# Substitutions in a minibinder against a lincosamide resistance protein

The starting design is a 71-residue minibinder that meets its target, a lincosamide resistance protein, with a helix, a strand and its N-terminal loop.

Target sequence: MKNNNVTEKELFYILDLFEHMKVTYWLDGGWGVDVLTGKQQREHRDIDIDFDAQHTQKVIQKLEDIGYKIEVHWMPSRMELKHEEYGYLDIHPINLNDDGSITQANPEGGNYVFQNDWFSETNYKDRKIPCISKEAQLLFHSGYDLTETDHFDIKNLKSIT

Starting design: RDYFSGGPRRLRIHARERYKDGDGFKTDYYTFEIVAKSERDLKEKLREIRAEWEAANLNIESLVFQVEMLR

Computed backbone of the complex, before any changes:
Amino acid sequence: MKNNNVTEKELFYILDLFEHMKVTYWLDGGWGVDVLTGKQQREHRDIDIDFDAQHTQKVIQKLEDIGYKIEVHWMPSRMELKHEEYGYLDIHPINLNDDGSITQANPEGGNYVFQNDWFSETNYKDRKIPCISKEAQLLFHSGYDLTETDHFDIKNLKSIT
Amino acid sequence: RDYFSGGPRRLRIHARERYKDGDGFKTDYYTFEIVAKSERDLKEKLREIRAEWEAANLNIESLVFQVEMLR
């Protein structure tokens, strides 16, 4: 088993997978931050993907077919999978509702309601990548007991003009 | 969707372990609790627990953690 990092090549492979399945998705998390900045700023152990919840079973089946194994879940809200070569993949089914709202099931009951403008896109090395906006990323980094990595990501986000 | 905005949370972890036993497989279920202060902390703690579990039990075919939020 190689190191725990997810390379840019592996990122693109996973994004291609969602696109080939015709599953609406957005890149989130630390790779999402670097993609917004225009280059890889640090090593990443995970890919984080928000995706259309109606395709959850198809996505899981495909990921397992290529060697991902589910390690942790809060079904239906999120799952973490591990591939021996490609590292960690965290998937977050989200509801794309008929009225245009975007929600996510809360494991404690009810739904989180997201702002639609949190779900955006950017160009990264001549690839258009659906991803969480800079503003959403900054909000998600406004948390309890921030780590050195969180501060690094925040600095990089704030440098985007 | 910030599960930890109010500070550290107690989580109940339901573990499902499938492992080779002779010519077949067995499945065992375990429950334990952890406290996590953030999503990053939770991921790291579960990865550490998994690593120790897998080192102690070499016949594991799968080990799945289901997270239940408490209080």

The binder's first helix faces a largely acidic surface that includes target D46, D48, E80 and D90. Its third strand forms backbone hydrogen bonds with target E71 and H73, next to W74. Its N-terminal loop reaches target D28, D50 and Y112.

All structures and binding outcomes described here are computed predictions, not measurements. Each mutant is made from and compared with the working design, the best one so far.

## 1. S5T

Binder S5, in the N-terminal loop, has no stable contact with the target. The threonine mutant is a predicted improvement on the starting design. T5 makes no lasting contact either, so the contacts do not explain the gain. S5T is carried forward.

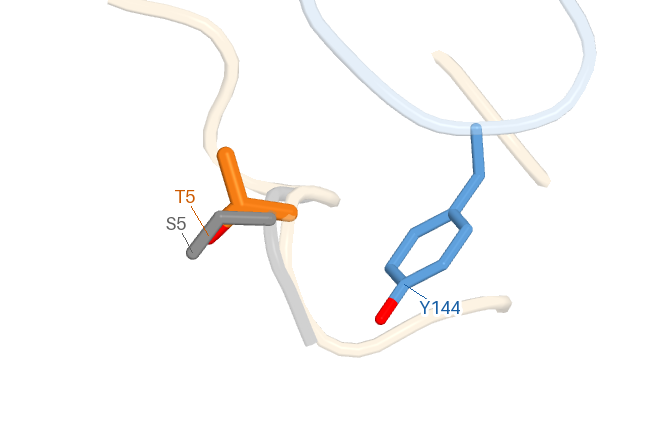
S5T near target Y144, with the old side chain in gray, the new one in orange and the target in blue. In every panel, a dashed line is a polar contact in that particular model; the text goes by what most predictions agree on, which may be fewer bonds.

## 2. R1Y

Binder R1 forms salt bridges with target D28 and D50, hydrogen-bonds to H92 and rests against F114. Taken alone, R1Y is expected to bind less tightly than the working design. Tyrosine lies against target Y112 and makes backbone hydrogen bonds with R78 and Q104, which probably cannot repay the lost salt bridges. R1 stays.

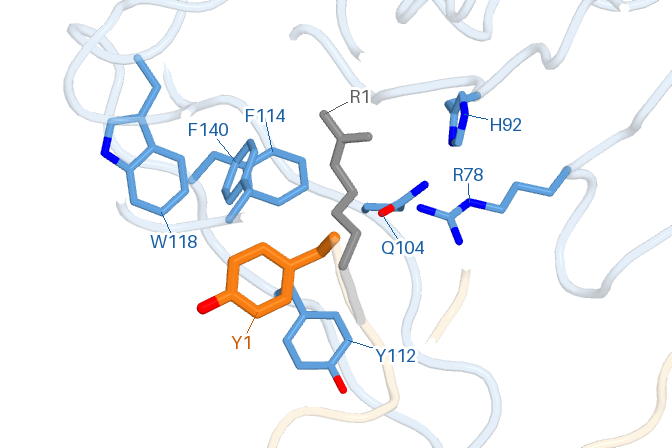
R1Y among target R78, H92, Q104, Y112 and F114.

## 3. R47K

On the first helix, binder R47 pairs with target D46 and E80, leans on Y88 and sits near the like-charged R45. The computed binding call for R47K is a loss. Lysine remains beside target Y88 and R45 but forms neither salt bridge, suggesting that arginine's reach and broad charged tip matter here. R47 is retained.

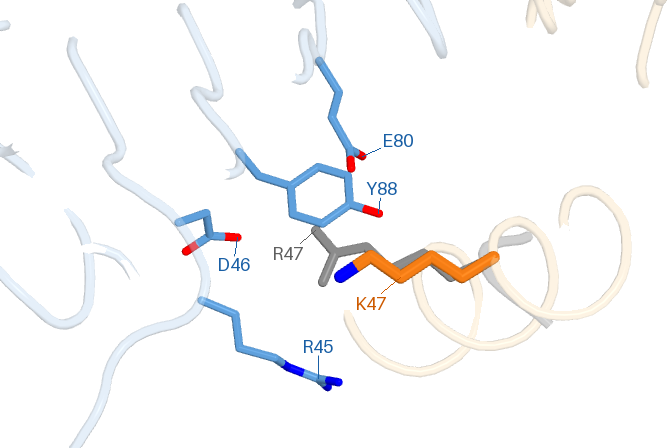
R47K with target R45, D46, E80 and Y88.

## 4. Y3R

Binder loop residue Y3 nestles against target W74, P107 and Y112 and hydrogen-bonds to S77. The Y3R mutant is predicted to associate less readily than the working design. Arginine still touches target W74 and P107, but gives up the other contacts and brings a positive charge near target R78. Either effect could be responsible, and Y3 stays.

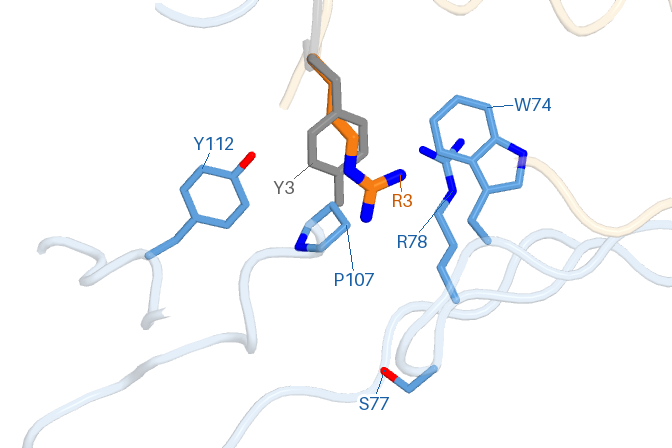
Y3R with target W74, S77, R78, P107 and Y112.

## 5. E44D

Binder E44, on the first helix, forms a salt bridge with target R45. According to the model, E44D leaves binding essentially unaffected. The shorter aspartate only grazes R45, so that bridge seems to contribute little. The working design keeps E44.

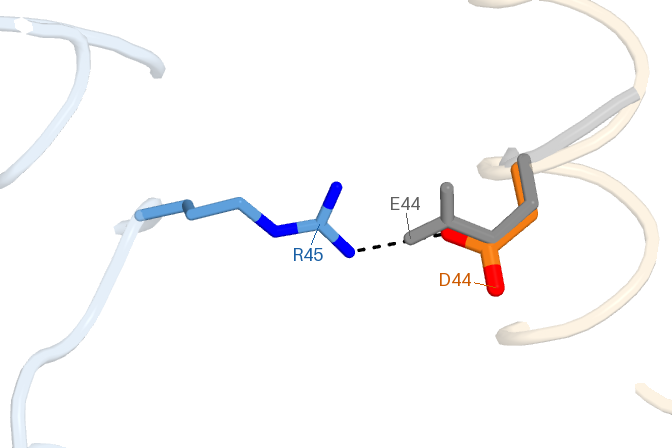
E44D beside target R45.

## 6. R50E

Further along the helix, binder R50 lies against target E71, pairing with its charge and hydrogen-bonding to its backbone. R50E is a large predicted regression. The glutamate cannot be placed reliably, so its contacts are unknown, but an acid facing target E71 would plausibly turn attraction into repulsion. R50 stays.

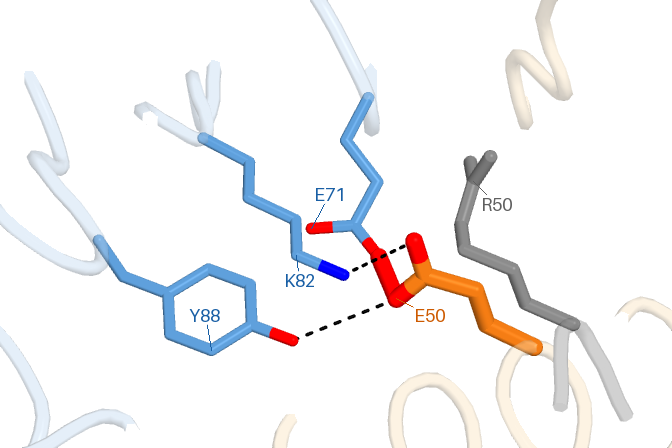
R50E with target E71, K82 and Y88.

## 7. K43T

Binder helix residue K43 forms salt bridges with target D46, D48 and D90, close to the positive R78. On its own, K43T is expected to bind more tightly than the working design.

Threonine gives up those bridges and just brushes target R78 and E80. Elsewhere, binder R1 and Y3 gain hydrogen bonds to target Q104, while binder E39 and F65 lose their packing against target W74 and V72, respectively. Relief of repulsion or the resettled loop may offset the losses, though the contacts give no clear cause. K43T is carried forward.

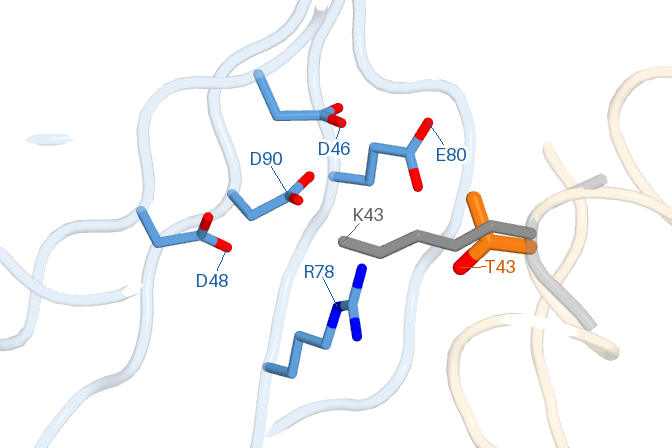
K43T with target D46, D48, R78, E80 and D90.

## 8. S38N

Binder S38, in the loop before the first helix, makes no persistent target contact. The predicted call for S38N is no appreciable change in binding. Asparagine finds no steady partner either, which probably explains the result. The substitution is set aside.

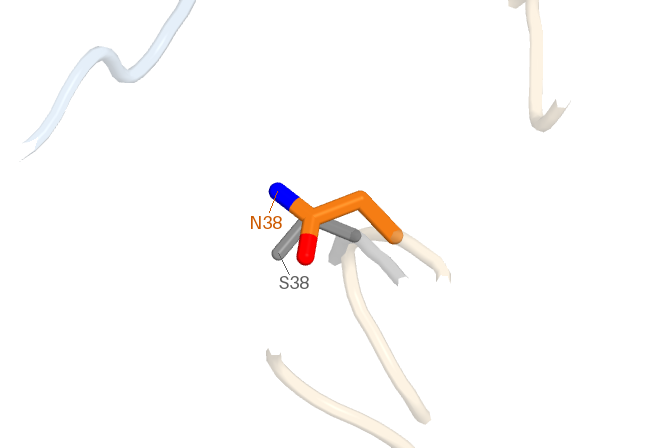
S38N, with no target residue near enough to be drawn.

## 9. R9M, E39P and Q66R

Binder R9, on the first strand, pairs with target E108. Binder E39, on the helix, pairs with target R78, and binder Q66, on the third strand, rests on target H73. In the model, the three substitutions together decrease binding.

M9 has no stable partner, P39 touches target W74, and R66 scarcely reaches target H73. Binder Y3 also shifts from target W74 and P107 to F114. The lost salt bridges are a plausible cause, but no single substitution can be blamed. None is kept.

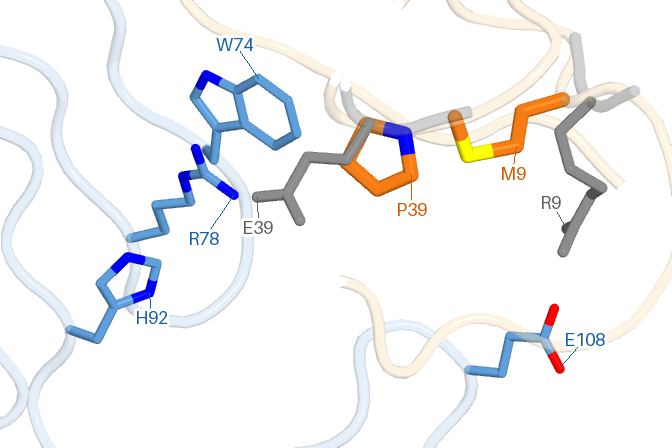
E39P and R9M with target W74, R78, H92 and E108.

## 10. E44K

In the working design, binder E44 now makes only glancing contact with target R45. Reversing its charge brings no real change in predicted binding. Lysine has no steady contact, which supports the idea that this position matters little. E44 remains.

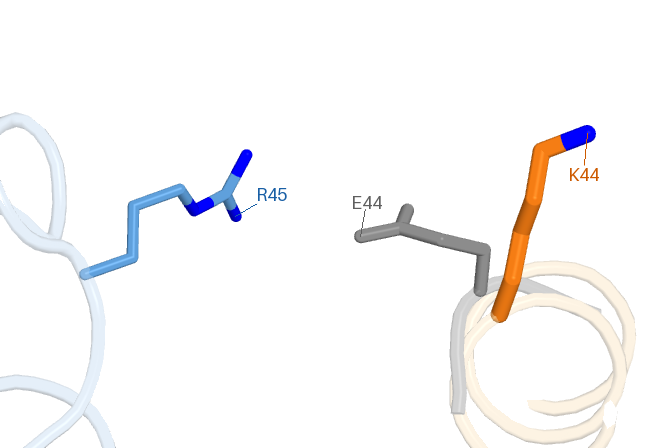
E44K beside target R45.

## 11. R1L

Binder R1 bridges to target D28 and D50 and now hydrogen-bonds to and lies against both H92 and Q104. Taken alone, R1L is predicted to bind less tightly. Leucine settles among target Y112, F114 and F140, while binder Y3 gains a hydrogen bond to target S77 and binder L11 leaves target W74. As with tyrosine, nonpolar contact appears a poor trade for charge pairing. R1 stays.

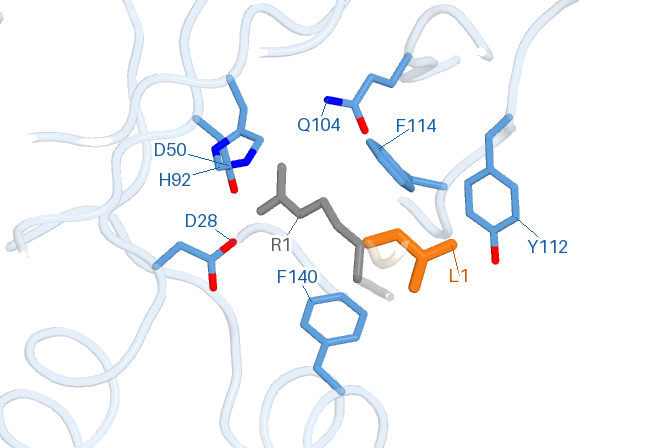
R1L with target D28, D50, H92, Q104, Y112, F114 and F140.

## 12. T27Y, R50L and Q66D

Binder T27, on the second strand, has no stable target contact, while binder R50 grips target E71 and binder Q66 touches target H73. The computed binding call for this combination is a large loss.

Y27 remains unengaged and D66 still touches H73. L50 rests against E71 but cannot supply the salt bridge or hydrogen bond. Given the R50E result, losing arginine is the likeliest cause, although this mutant does not isolate it. All three substitutions are dropped.

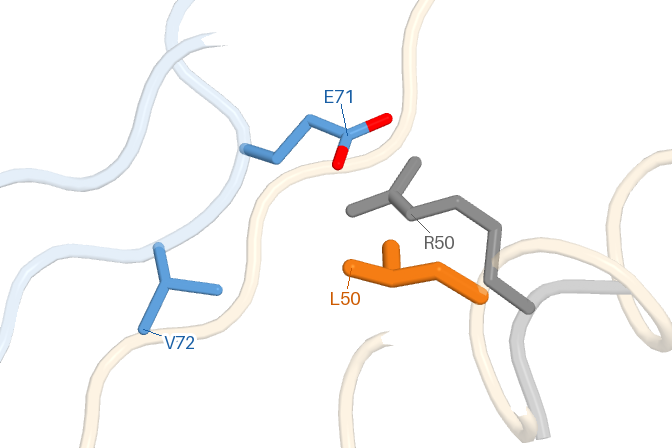
R50L with target E71 and V72.

## 13. R40Y

Binder R40, early in the helix, forms a salt bridge with target D150. The R40Y mutant is modelled to associate about as readily as the working design. Tyrosine lies against target T147 instead, so either the new contact balances the old or neither matters much. R40 is retained.

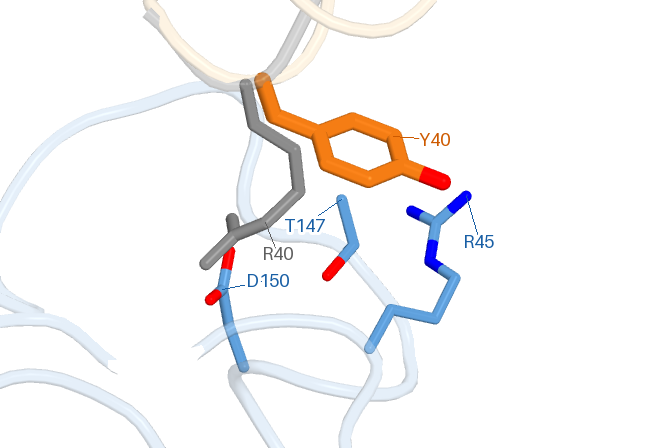
R40Y with target R45, T147 and D150.

## 14. V67E

On the third strand, binder V67 pairs backbone to backbone with target H73 and sets its side chain against W74. According to the model, V67E sharply decreases binding.

Glutamate keeps these contacts, touches target V72 and even forms a salt bridge with R78. However, binder F4 loses target W74, and binder R1 and Y3 loosen their hold on target Q104. The cost of stripping water from a charge in this nonpolar patch probably outweighs the new bridge. V67 stays.

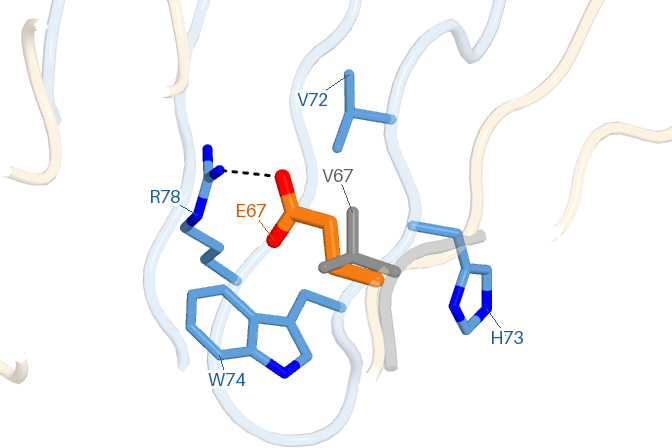
V67E with target V72, H73, W74 and R78.

## 15. L42F

Binder L42 reaches from the helix to target W74. L42F is a predicted improvement on the working design. Phenylalanine spans target V72 and W74, although binder F4 loses contact with W74. The larger ring likely fills this hydrophobic patch more fully, and L42F is carried forward.

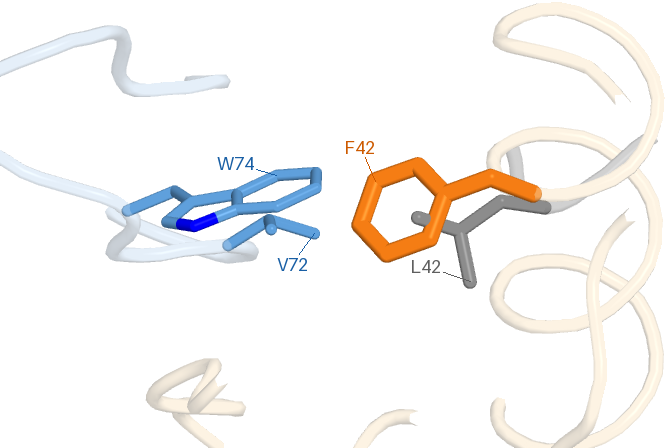
L42F with target V72 and W74.

## 16. T43K

Binder T43 only skims target R78 and E80, and this substitution restores the original lysine. By itself, T43K is expected to bind about as tightly as the working design. The salt bridges to target D46, D48 and D90 return, along with the nearness to R78.

Threonine was favored before L42F and now ties, suggesting that lysine's attractions come with offsetting costs and that the balance depends on its neighbors. The working design keeps T43.

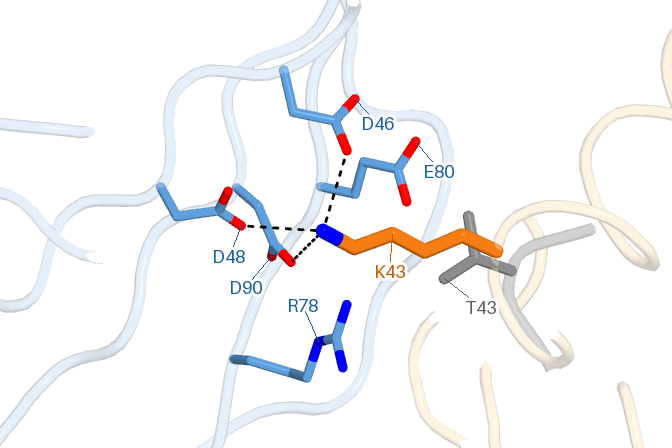
T43K with target D46, D48, R78, E80 and D90.

## 17. S38N, T43K and Q66F

Binder S38 has no steady partner, T43 lightly touches target R78 and E80, and binder Q66 rests on target H73. The predicted binding call for the three substitutions is a gain.

N38 now hydrogen-bonds to the backbone of target Y144 and D145, binder K43 regains its salt bridges, and F66 lies against target H73. Binder K37 lets go of target D145, and binder F42 of target V72. S38N and T43K were each neutral alone and Q66F is untested alone, so the gain could come from the new ring or from cooperation among the changes. All three are carried forward.

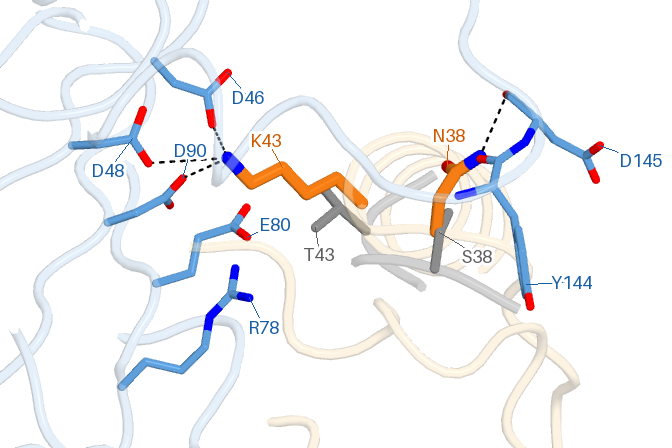
T43K and S38N with target D46, D48, R78, D90, Y144 and D145.

## 18. F65H

Binder F65, on the third strand, makes backbone hydrogen bonds with target E71 and H73. The F65H mutant is predicted to associate far less readily than the working design. Histidine hardly meets H73, and the backbone pairing at this position disappears. Binder R50 also loses its hydrogen bond to target E71, and binder V64 leaves target I70. Phenylalanine may hold the strand in position for pairing, and it stays.

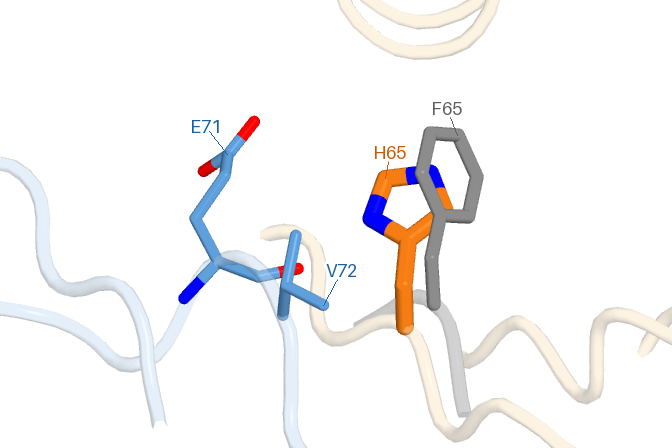
F65H with target E71 and V72.

## What this target wants from a binder

The best design overall is mutant 17, predicted to bind far better than the start, with a confidently modelled interface. It carries S5T, S38N, L42F and Q66F, with position 43 back to lysine.

Final design: RDYFTGGPRRLRIHARERYKDGDGFKTDYYTFEIVAKNERDFKEKLREIRAEWEAANLNIESLVFFVEMLR

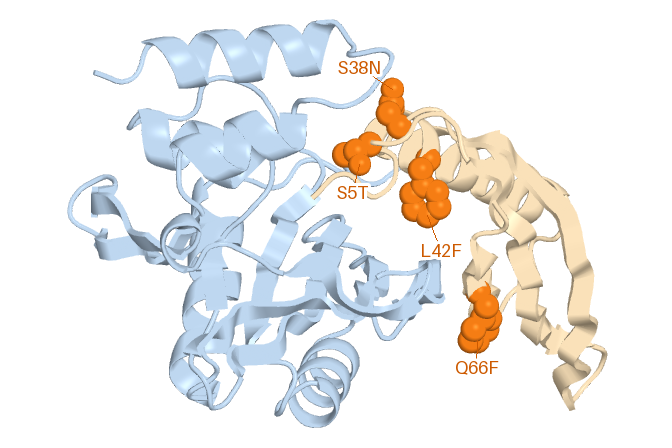
The final complex, with the target in pale blue, the binder in pale orange and side chains that differ from the start as orange spheres.

The predictions favor arginine at binder positions 1, 47 and 50, facing target D28 and D50, D46 and E80, and E71, respectively. They also favor a third strand paired with target E71 and H73, with phenylalanine at binder position 65 and nonpolar valine at 67. Around target W74, they prefer aromatic rings at binder positions 3 and 42.

Binder N38, K43 and F66 are favored as a set, and T5 for no evident reason. Positions 40 and 44 tolerate the substitutions tried and, like position 43, show that a visible salt bridge need not add predicted affinity.

The changes to avoid, by these predictions, are replacing the anchoring arginines (even with lysine at 47), putting a charge beside target W74 at binder position 3 or 67, and disturbing the strand pairing.